# Swaps in a nanobody against SdhE

The target is FAD assembly factor SdhE, a small protein that helps attach the flavin cofactor to succinate dehydrogenase.

Target sequence: MSDEMTLEERKVIYRARRGLKEIDVYFDPYVKNYYLKADPAEKALFAELVEQEDPDLLDWFMEVSEPPRTELREFIYKLKQYVHG

Starting nanobody: DVQLVESGGGLVQAGGSLRLSCAASGFTSGSVLMYWGRQAPGKGREWVSDIFLSTGSTYYASSVKGRFTISRDNAKNTLYLQMNNLKPEDTALYYCVKFTLLGLGDFDRVWGQGTQVTVSS

In silico complex, binder last:
Amino acid sequence: MSDEMTLEERKVIYRARRGLKEIDVYFDPYVKNYYLKADPAEKALFAELVEQEDPDLLDWFMEVSEPPRTELREFIYKLKQYVHG
Amino acid sequence: DVQLVESGGGLVQAGGSLRLSCAASGFTSGSVLMYWGRQAPGKGREWVSDIFLSTGSTYYASSVKGRFTISRDNAKNTLYLQMNNLKPEDTALYYCVKFTLLGLGDFDRVWGQGTQVTVSS
Repeated sequence: MSDEMTLEERKVIYRARRGLKEIDVYFDPYVKNYYLKADPAEKALFAELVEQEDPDLLDWFMEVSEPPRTELREFIYKLKQYVHG
Repeated sequence: DVQLVESGGGLVQAGGSLRLSCAASGFTSGSVLMYWGRQAPGKGREWVSDIFLSTGSTYYASSVKGRFTISRDNAKNTLYLQMNNLKPEDTALYYCVKFTLLGLGDFDRVWGQGTQVTVSS
């Protein structure tokens, strides 16, 4: 019971699967290893991120443009660090 | 048993150019991404450039955009980084990485040993 996902967490995980490799490279490892262990504030940041359109996500992850808030930019950097090191 | 071996590093004066190579052996299908990273002495690792293998799309960190070019020779299974207009702050150990998505959130990373680039002013 304590390790069961909530409905909201299941929806976020489902939306995180984009089918675009440029985004999935960052989302898939995070969902596998970190999302369910994150505190509520971090989970809320990821939930906000998965609601964005693929072109915006790609631009942000690839440093073509910046996201609208510092917290989101720092979180994207964290996701990139899980992949790039 | 995938192995990555970098070469082409060395000492160069500011404004100069170097071309790094990363030879891959034991290539596996399903690789998504290859990239160059670097690590300056006493600093954390810094992402430099990506190439996504299926599309050929390339991306660059803001600090190197316009100066560095990533490319790949598929026939030779070799990744390149052309570095132009080098600056002292580019001094670092440069390494290549092969990133493979295995499905269901699983992934594999293979790291090269790195090649040293030193830019004198």

The site is mostly helical, spanning target Lys21 to Lys32, a patch around Met62 and Glu63, and the chain's end around Val83 and His84. Numbering is sequential along each chain and follows no antibody scheme. Nothing here is measured: structures and outcomes alike are predictions.

Each design is made from and compared with the template, the best design so far, which is initially the starting nanobody.

## Design 1: p.Tyr35Leu, p.Leu104Glu and p.Arg109Ile

With p.Tyr35Leu, p.Leu104Glu and p.Arg109Ile together, predicted affinity decreases sharply. In the template, CDR1 Tyr35 and CDR3 Arg109 hydrogen-bond to the target backbone around Val83, while CDR3 Leu104 only grazes target Lys32. Leucine and isoleucine side chains cannot make such bonds, but the variant has no reliable placement and no single swap can be blamed.

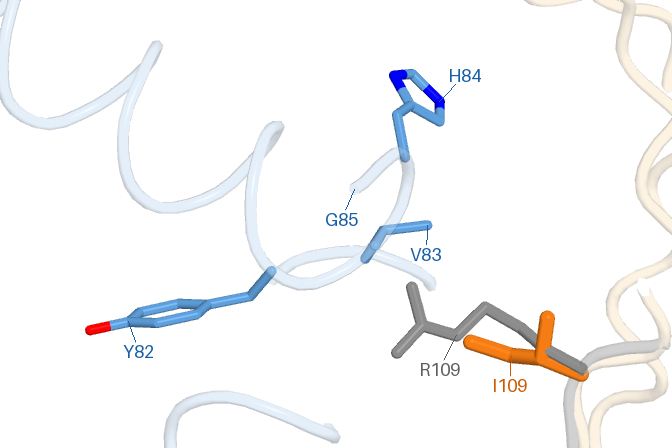
The p.Arg109Ile swap laid onto the template's pose near target Tyr82 to Gly85, with the old side chain gray, the new one orange and target residues blue. Only one of the repeated predictions is pictured each time, with dashes for its possible hydrogen bonds; the description keeps to bonds found in a majority of the models.

## Design 2: p.Phe99Leu

The CDR3 swap p.Phe99Leu leaves predicted affinity about the same and is not adopted. Phe99 rests against target Val25 and Val83, whereas leucine reaches only Val25. Binder Phe107 picks up Val83, perhaps compensating, although binder Val32 and Leu101 lose Val25.

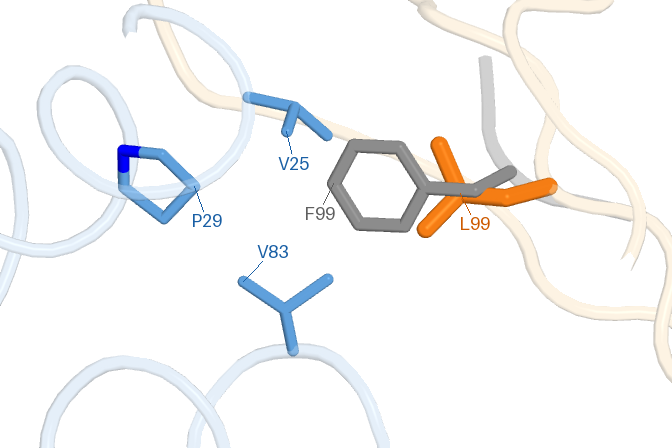
The p.Phe99Leu swap beside target Val25, Pro29 and Val83.

## Design 3: p.Asp50Phe

Predicted binding is far weaker with p.Asp50Phe. Asp50, in CDR2, hydrogen-bonds to target Tyr26. Phenylalanine cannot do so and may crowd the interface, though the variant's position is too uncertain to tell.

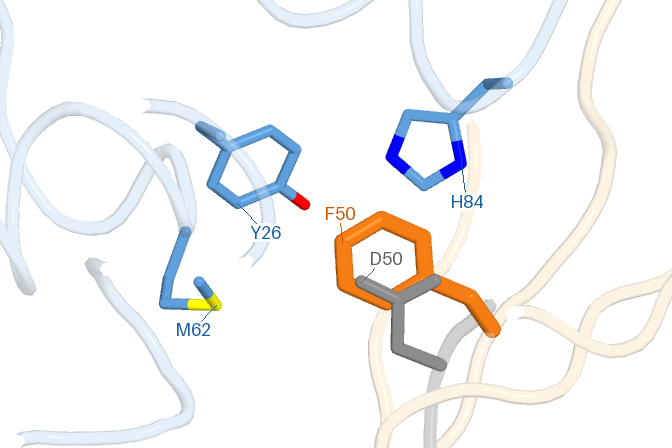
The p.Asp50Phe swap near target Tyr26, Met62 and His84.

## Design 4: p.Phe52Asn

After p.Phe52Asn, predicted affinity decreases greatly. The CDR2 ring lies against target Glu22, Val25 and Met62, a surface that small, polar asparagine probably cannot cover. No dependable model of the new complex emerges.

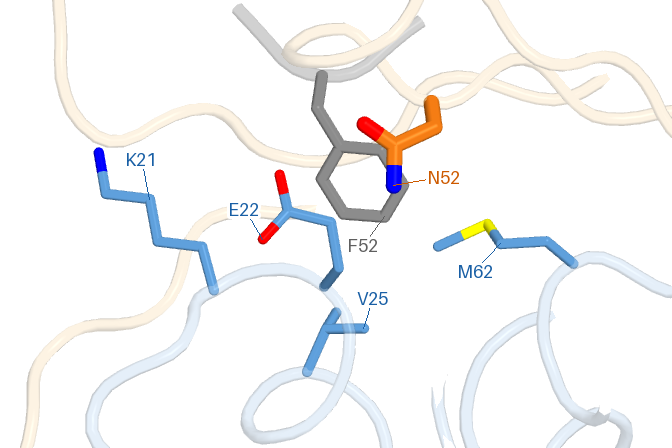
The p.Phe52Asn swap with target Lys21, Glu22, Val25 and Met62.

## Design 5: p.Leu101Arg

The p.Leu101Arg swap makes predicted binding weaker. Leu101, in CDR3, sits against target Asp24 and Val25. A charged group may suit the valine poorly despite the nearby acid, but arginine's contacts cannot be assigned.

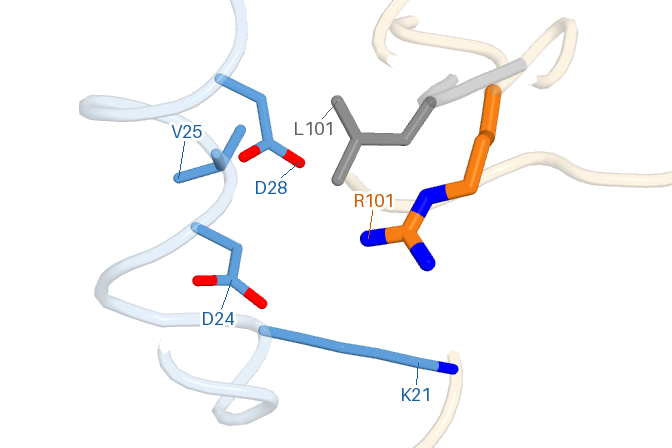
The p.Leu101Arg swap near target Lys21, Asp24, Val25 and Asp28.

## Design 6: p.Ser31Asn, p.Ser54Asp and p.Phe99Leu

With p.Ser31Asn, p.Ser54Asp and p.Phe99Leu together, predicted affinity increases, and this design becomes the template. Neither serine engages the target much. Now CDR1 Asn31 hydrogen-bonds to target Lys21, and CDR2 Asp54 forms a salt bridge with the same lysine. Leu99 keeps target Val83, and binder Tyr59 gains a hydrogen bond to target Glu22.

Since p.Phe99Leu alone is neutral, the new partners for the lysine's positive charge are the likely cause, though their shares cannot be separated.

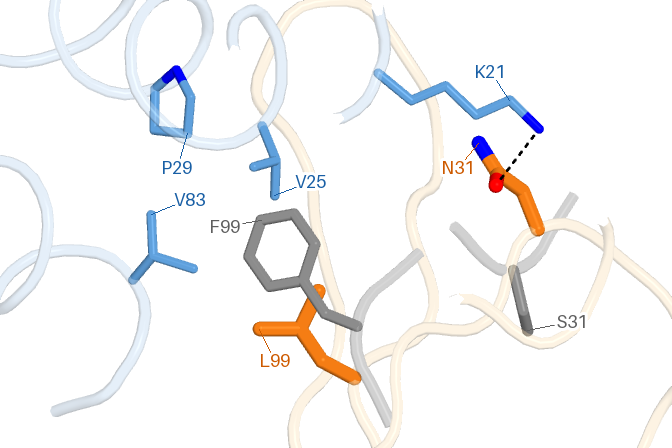
The p.Phe99Leu and p.Ser31Asn swaps with target Lys21, Val25, Pro29 and Val83.

## Design 7: p.Arg109Leu

Predicted affinity decreases steeply with p.Arg109Leu. In this template, Arg109 donates hydrogen bonds to the backbone of target Val83 and His84. Leucine's side chain has no donor, a plausible cause, although the variant cannot be placed with confidence.

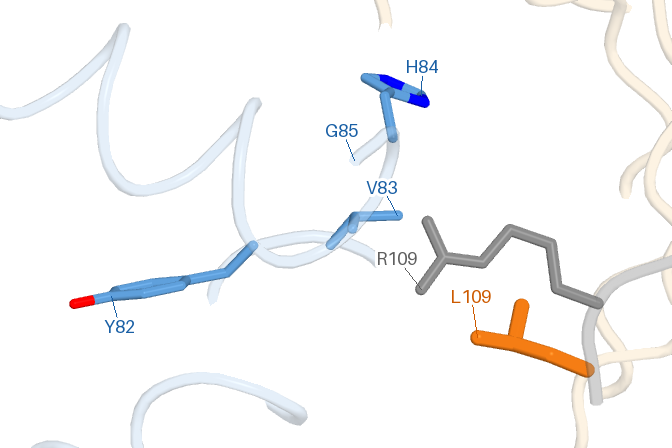
The p.Arg109Leu swap beside target Tyr82 to Gly85.

## Design 8: p.Phe52Glu

The p.Phe52Glu swap gives much weaker predicted binding. It removes a ring that leans on target Lys21 and Glu22, and its negative charge may repel Glu22. How the variant would sit is unresolved.

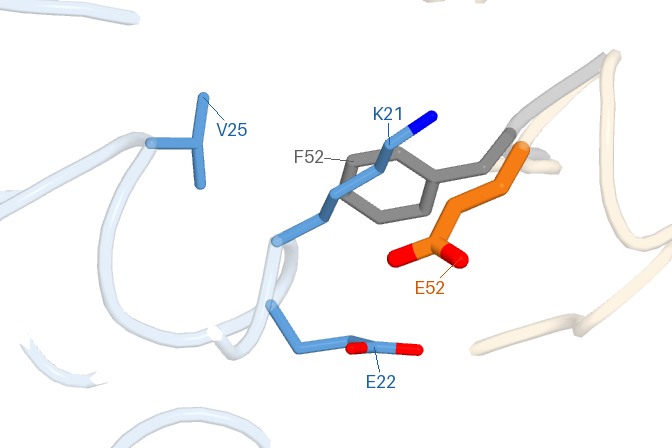
The p.Phe52Glu swap laid onto the template's pose, with target Lys21, Glu22 and Val25.

## Design 9: p.Tyr35Gln

With p.Tyr35Gln, predicted binding is weaker. Tyr35 both presses against target His84 and hydrogen-bonds to its backbone. Glutamine still bonds to His84 but loses the packing, which suggests that the ring itself matters.

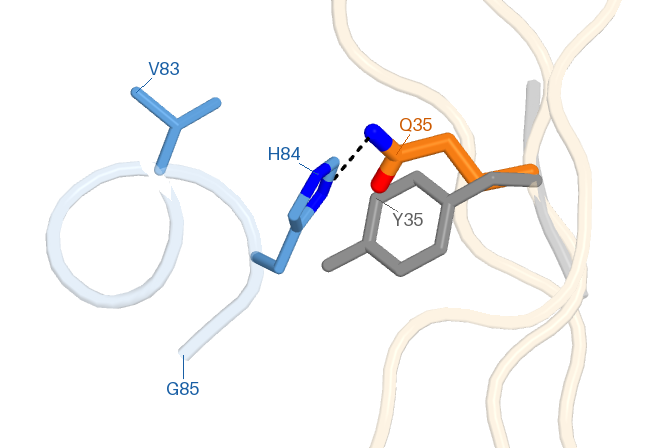
The p.Tyr35Gln swap near target Val83, His84 and Gly85.

## Design 10: p.Arg109His

A large decrease in predicted affinity follows p.Arg109His. Histidine can donate hydrogen bonds, but it may be too short to reach the backbone of target Val83 and His84 as arginine does. There is no trustworthy structure to confirm this.

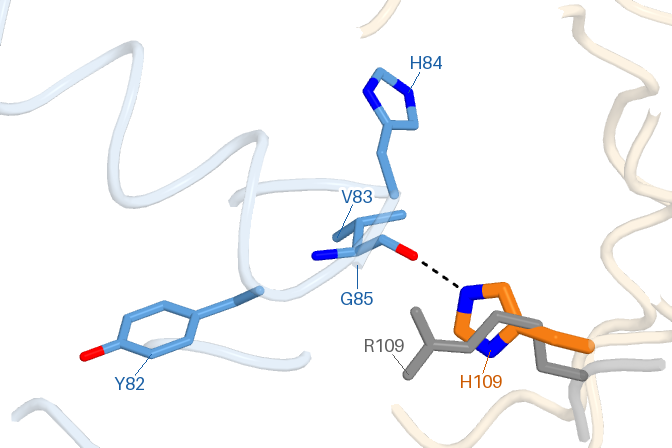
The p.Arg109His swap beside target Tyr82 to Gly85.

## Design 11: p.Phe52Leu, p.Leu99Gly and p.Asp106Leu

Combining p.Phe52Leu, p.Leu99Gly and p.Asp106Leu makes predicted binding far weaker. The swaps remove, respectively, the ring against target Lys21 and Glu22, the side chain against Val83, and the CDR3 acid paired with Lys32. Any of these could contribute, and the new arrangement is uncertain.

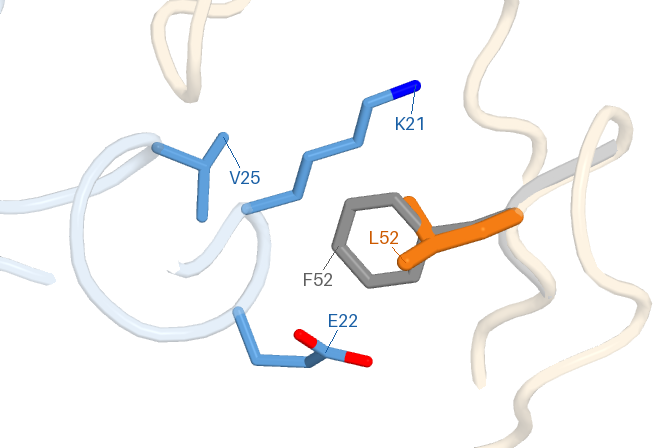
The p.Phe52Leu swap laid onto the template's pose, with target Lys21, Glu22 and Val25.

## Design 12: p.Gly105Met

Predicted affinity is essentially unchanged by p.Gly105Met, so the template stays. Gly105, in CDR3, only skims target Asp28, Pro29 and Lys32, while methionine reaches Arg17 and Val31. Losses elsewhere may offset this, including binder Tyr35's hydrogen bond to target His84 and binder Leu101's contact with target Val25.

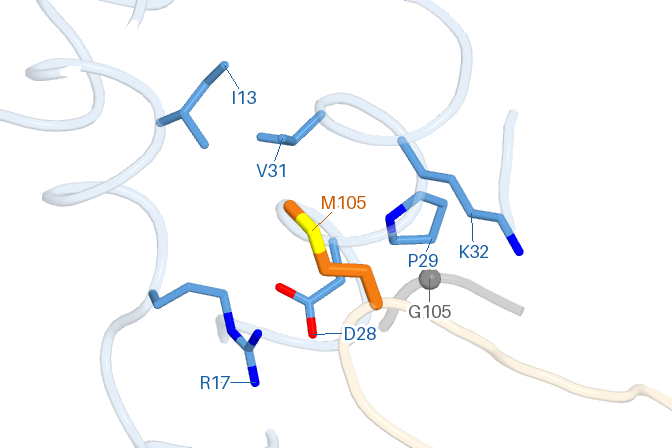
The p.Gly105Met swap among target Arg17, Asp28, Val31 and Lys32.

## Design 13: p.Arg109Lys

The p.Arg109Lys swap gives stronger predicted binding and is carried forward. Lysine keeps the hydrogen bond to the backbone of target Val83 but not that to His84. Meanwhile, framework Arg45 gains a bond to the backbone of target Gly85, and binder Leu101 meets target Lys21. A long, positive donor appears to suit position 109, and lysine's advantage may come from these surrounding adjustments.

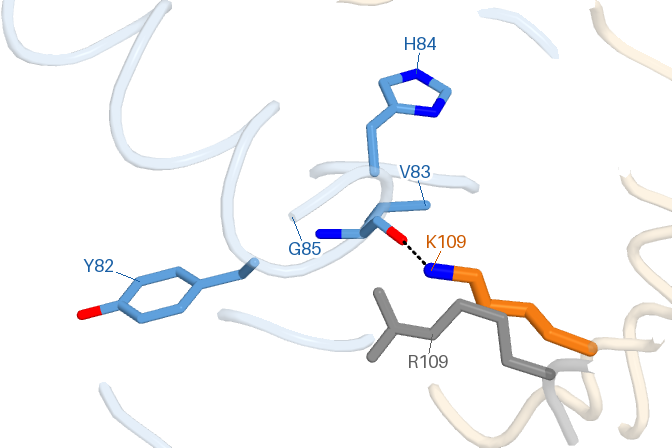
The p.Arg109Lys swap beside target Tyr82 to Gly85.

## Design 14: p.Gly105His

With p.Gly105His, predicted affinity decreases. Unlike glycine, histidine settles against target Arg17, Asp28 and Val31, and hydrogen-bonds to Asp28. However, binder Arg45 and Tyr59 lose their bonds to target Gly85 and Glu22, and binder Phe107 leaves target Val83. Filling this space seems to cost contacts elsewhere.

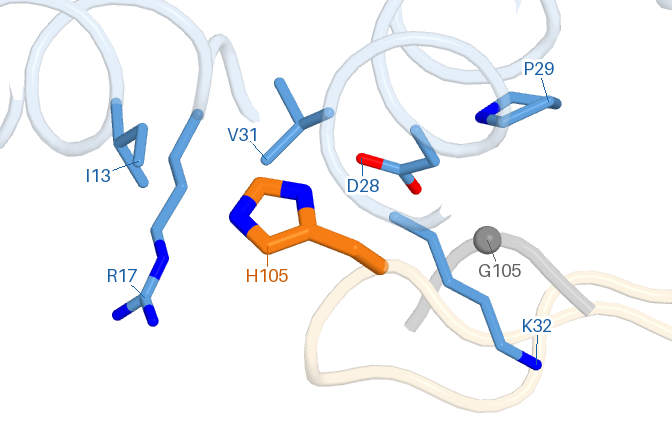
The p.Gly105His swap among target Arg17, Asp28, Val31 and Lys32.

## Design 15: p.Phe52Tyr

Predicted affinity increases with p.Phe52Tyr, which joins the template. Tyrosine keeps an aromatic ring against target Lys21 and Glu22, loses Met62 and shows no new hydrogen bond. The contacts do not explain the gain.

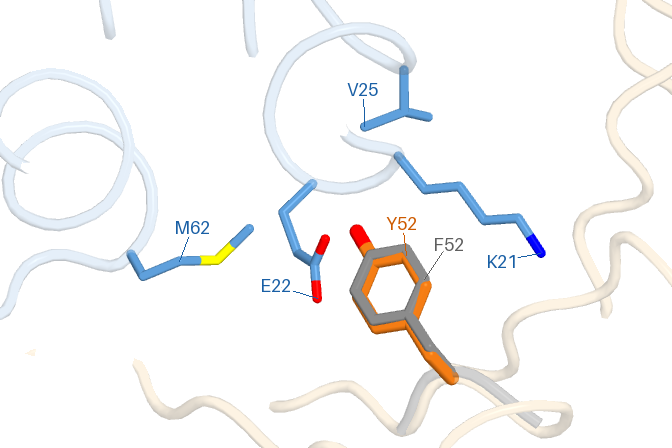
The p.Phe52Tyr swap with target Lys21, Glu22, Val25 and Met62.

## Design 16: p.Asp50Asn, p.Leu99Val and p.Gly105Glu

Together, p.Asp50Asn, p.Leu99Val and p.Gly105Glu leave predicted binding much weaker. All three positions make only glancing contact before and after. The effect may be indirect, since binder Asn31 loses its hydrogen bond to target Lys21 and binder Tyr59 parts from target Glu22. Which swap is responsible is unknown.

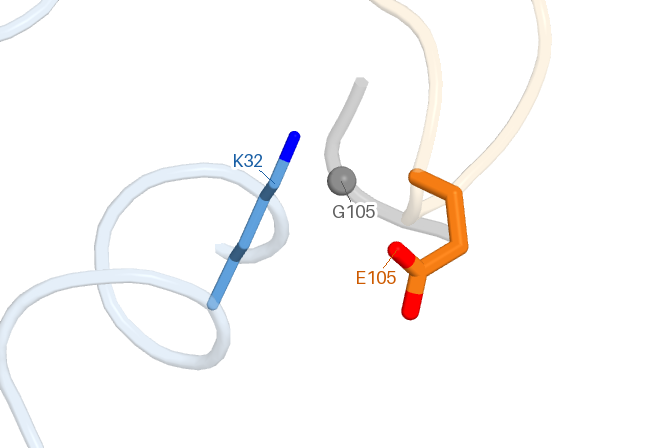
The p.Gly105Glu swap near target Lys32, with the template laid onto the new pose.

## Design 17: p.Thr55Ser

After p.Thr55Ser, predicted affinity holds about level, and the template is kept. Although CDR2 Thr55 bonds to target Glu22 in the starting nanobody, neither threonine nor serine makes a lasting contact here.

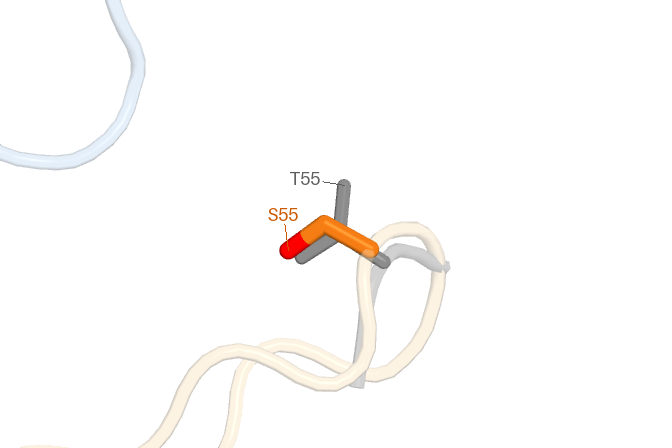
The p.Thr55Ser swap, with no target residue close enough to draw.

## The resulting nanobody

Design 15 is the best overall, carrying p.Ser31Asn, p.Phe52Tyr, p.Ser54Asp, p.Phe99Leu and p.Arg109Lys. Its predicted binding is far stronger than the starting nanobody's, and its interface is modelled with confidence.

Final sequence: DVQLVESGGGLVQAGGSLRLSCAASGFTSGNVLMYWGRQAPGKGREWVSDIYLDTGSTYYASSVKGRFTISRDNAKNTLYLQMNNLKPEDTALYYCVKLTLLGLGDFDKVWGQGTQVTVSS

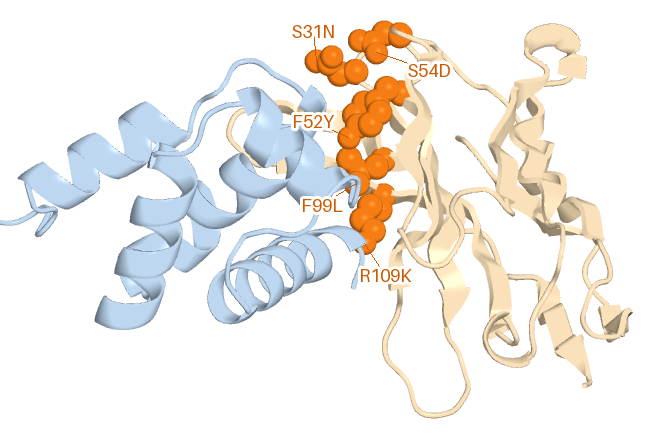
The final complex, with the target pale blue, the binder pale orange and side chains that differ from the start as orange spheres.

## What SdhE wants from a binder

Around target Lys21 and Glu22, the predictions favor an aromatic ring at binder position 52, preferably tyrosine. They also favor Asn31 and Asp54, tested only jointly, as polar and acidic partners for the lysine. At the end of the target chain, they favor binder Tyr35 against His84 and a long, positive donor at binder position 109, with lysine ahead of arginine.

In CDR3, nonpolar Leu101 is preferred to arginine against target Val25. Binder Asp106 pairs with target Lys32, and binder Phe107 covers target Pro29 and Val83. Binder Trp47, Tyr59, Ser62 and Lys65 hold the patch around target Met62 and Glu63, and binder Arg45 reaches target Gly85. Apart from Leu101, none of these is tested alone, so the case for keeping them rests on modelled contacts.

The predictions disfavor losing the ring at binder position 35 or 52, shorter or nonpolar side chains at 109, and phenylalanine at 50. Methionine or histidine at 105 adds local contacts while others are lost, with no gain in predicted affinity.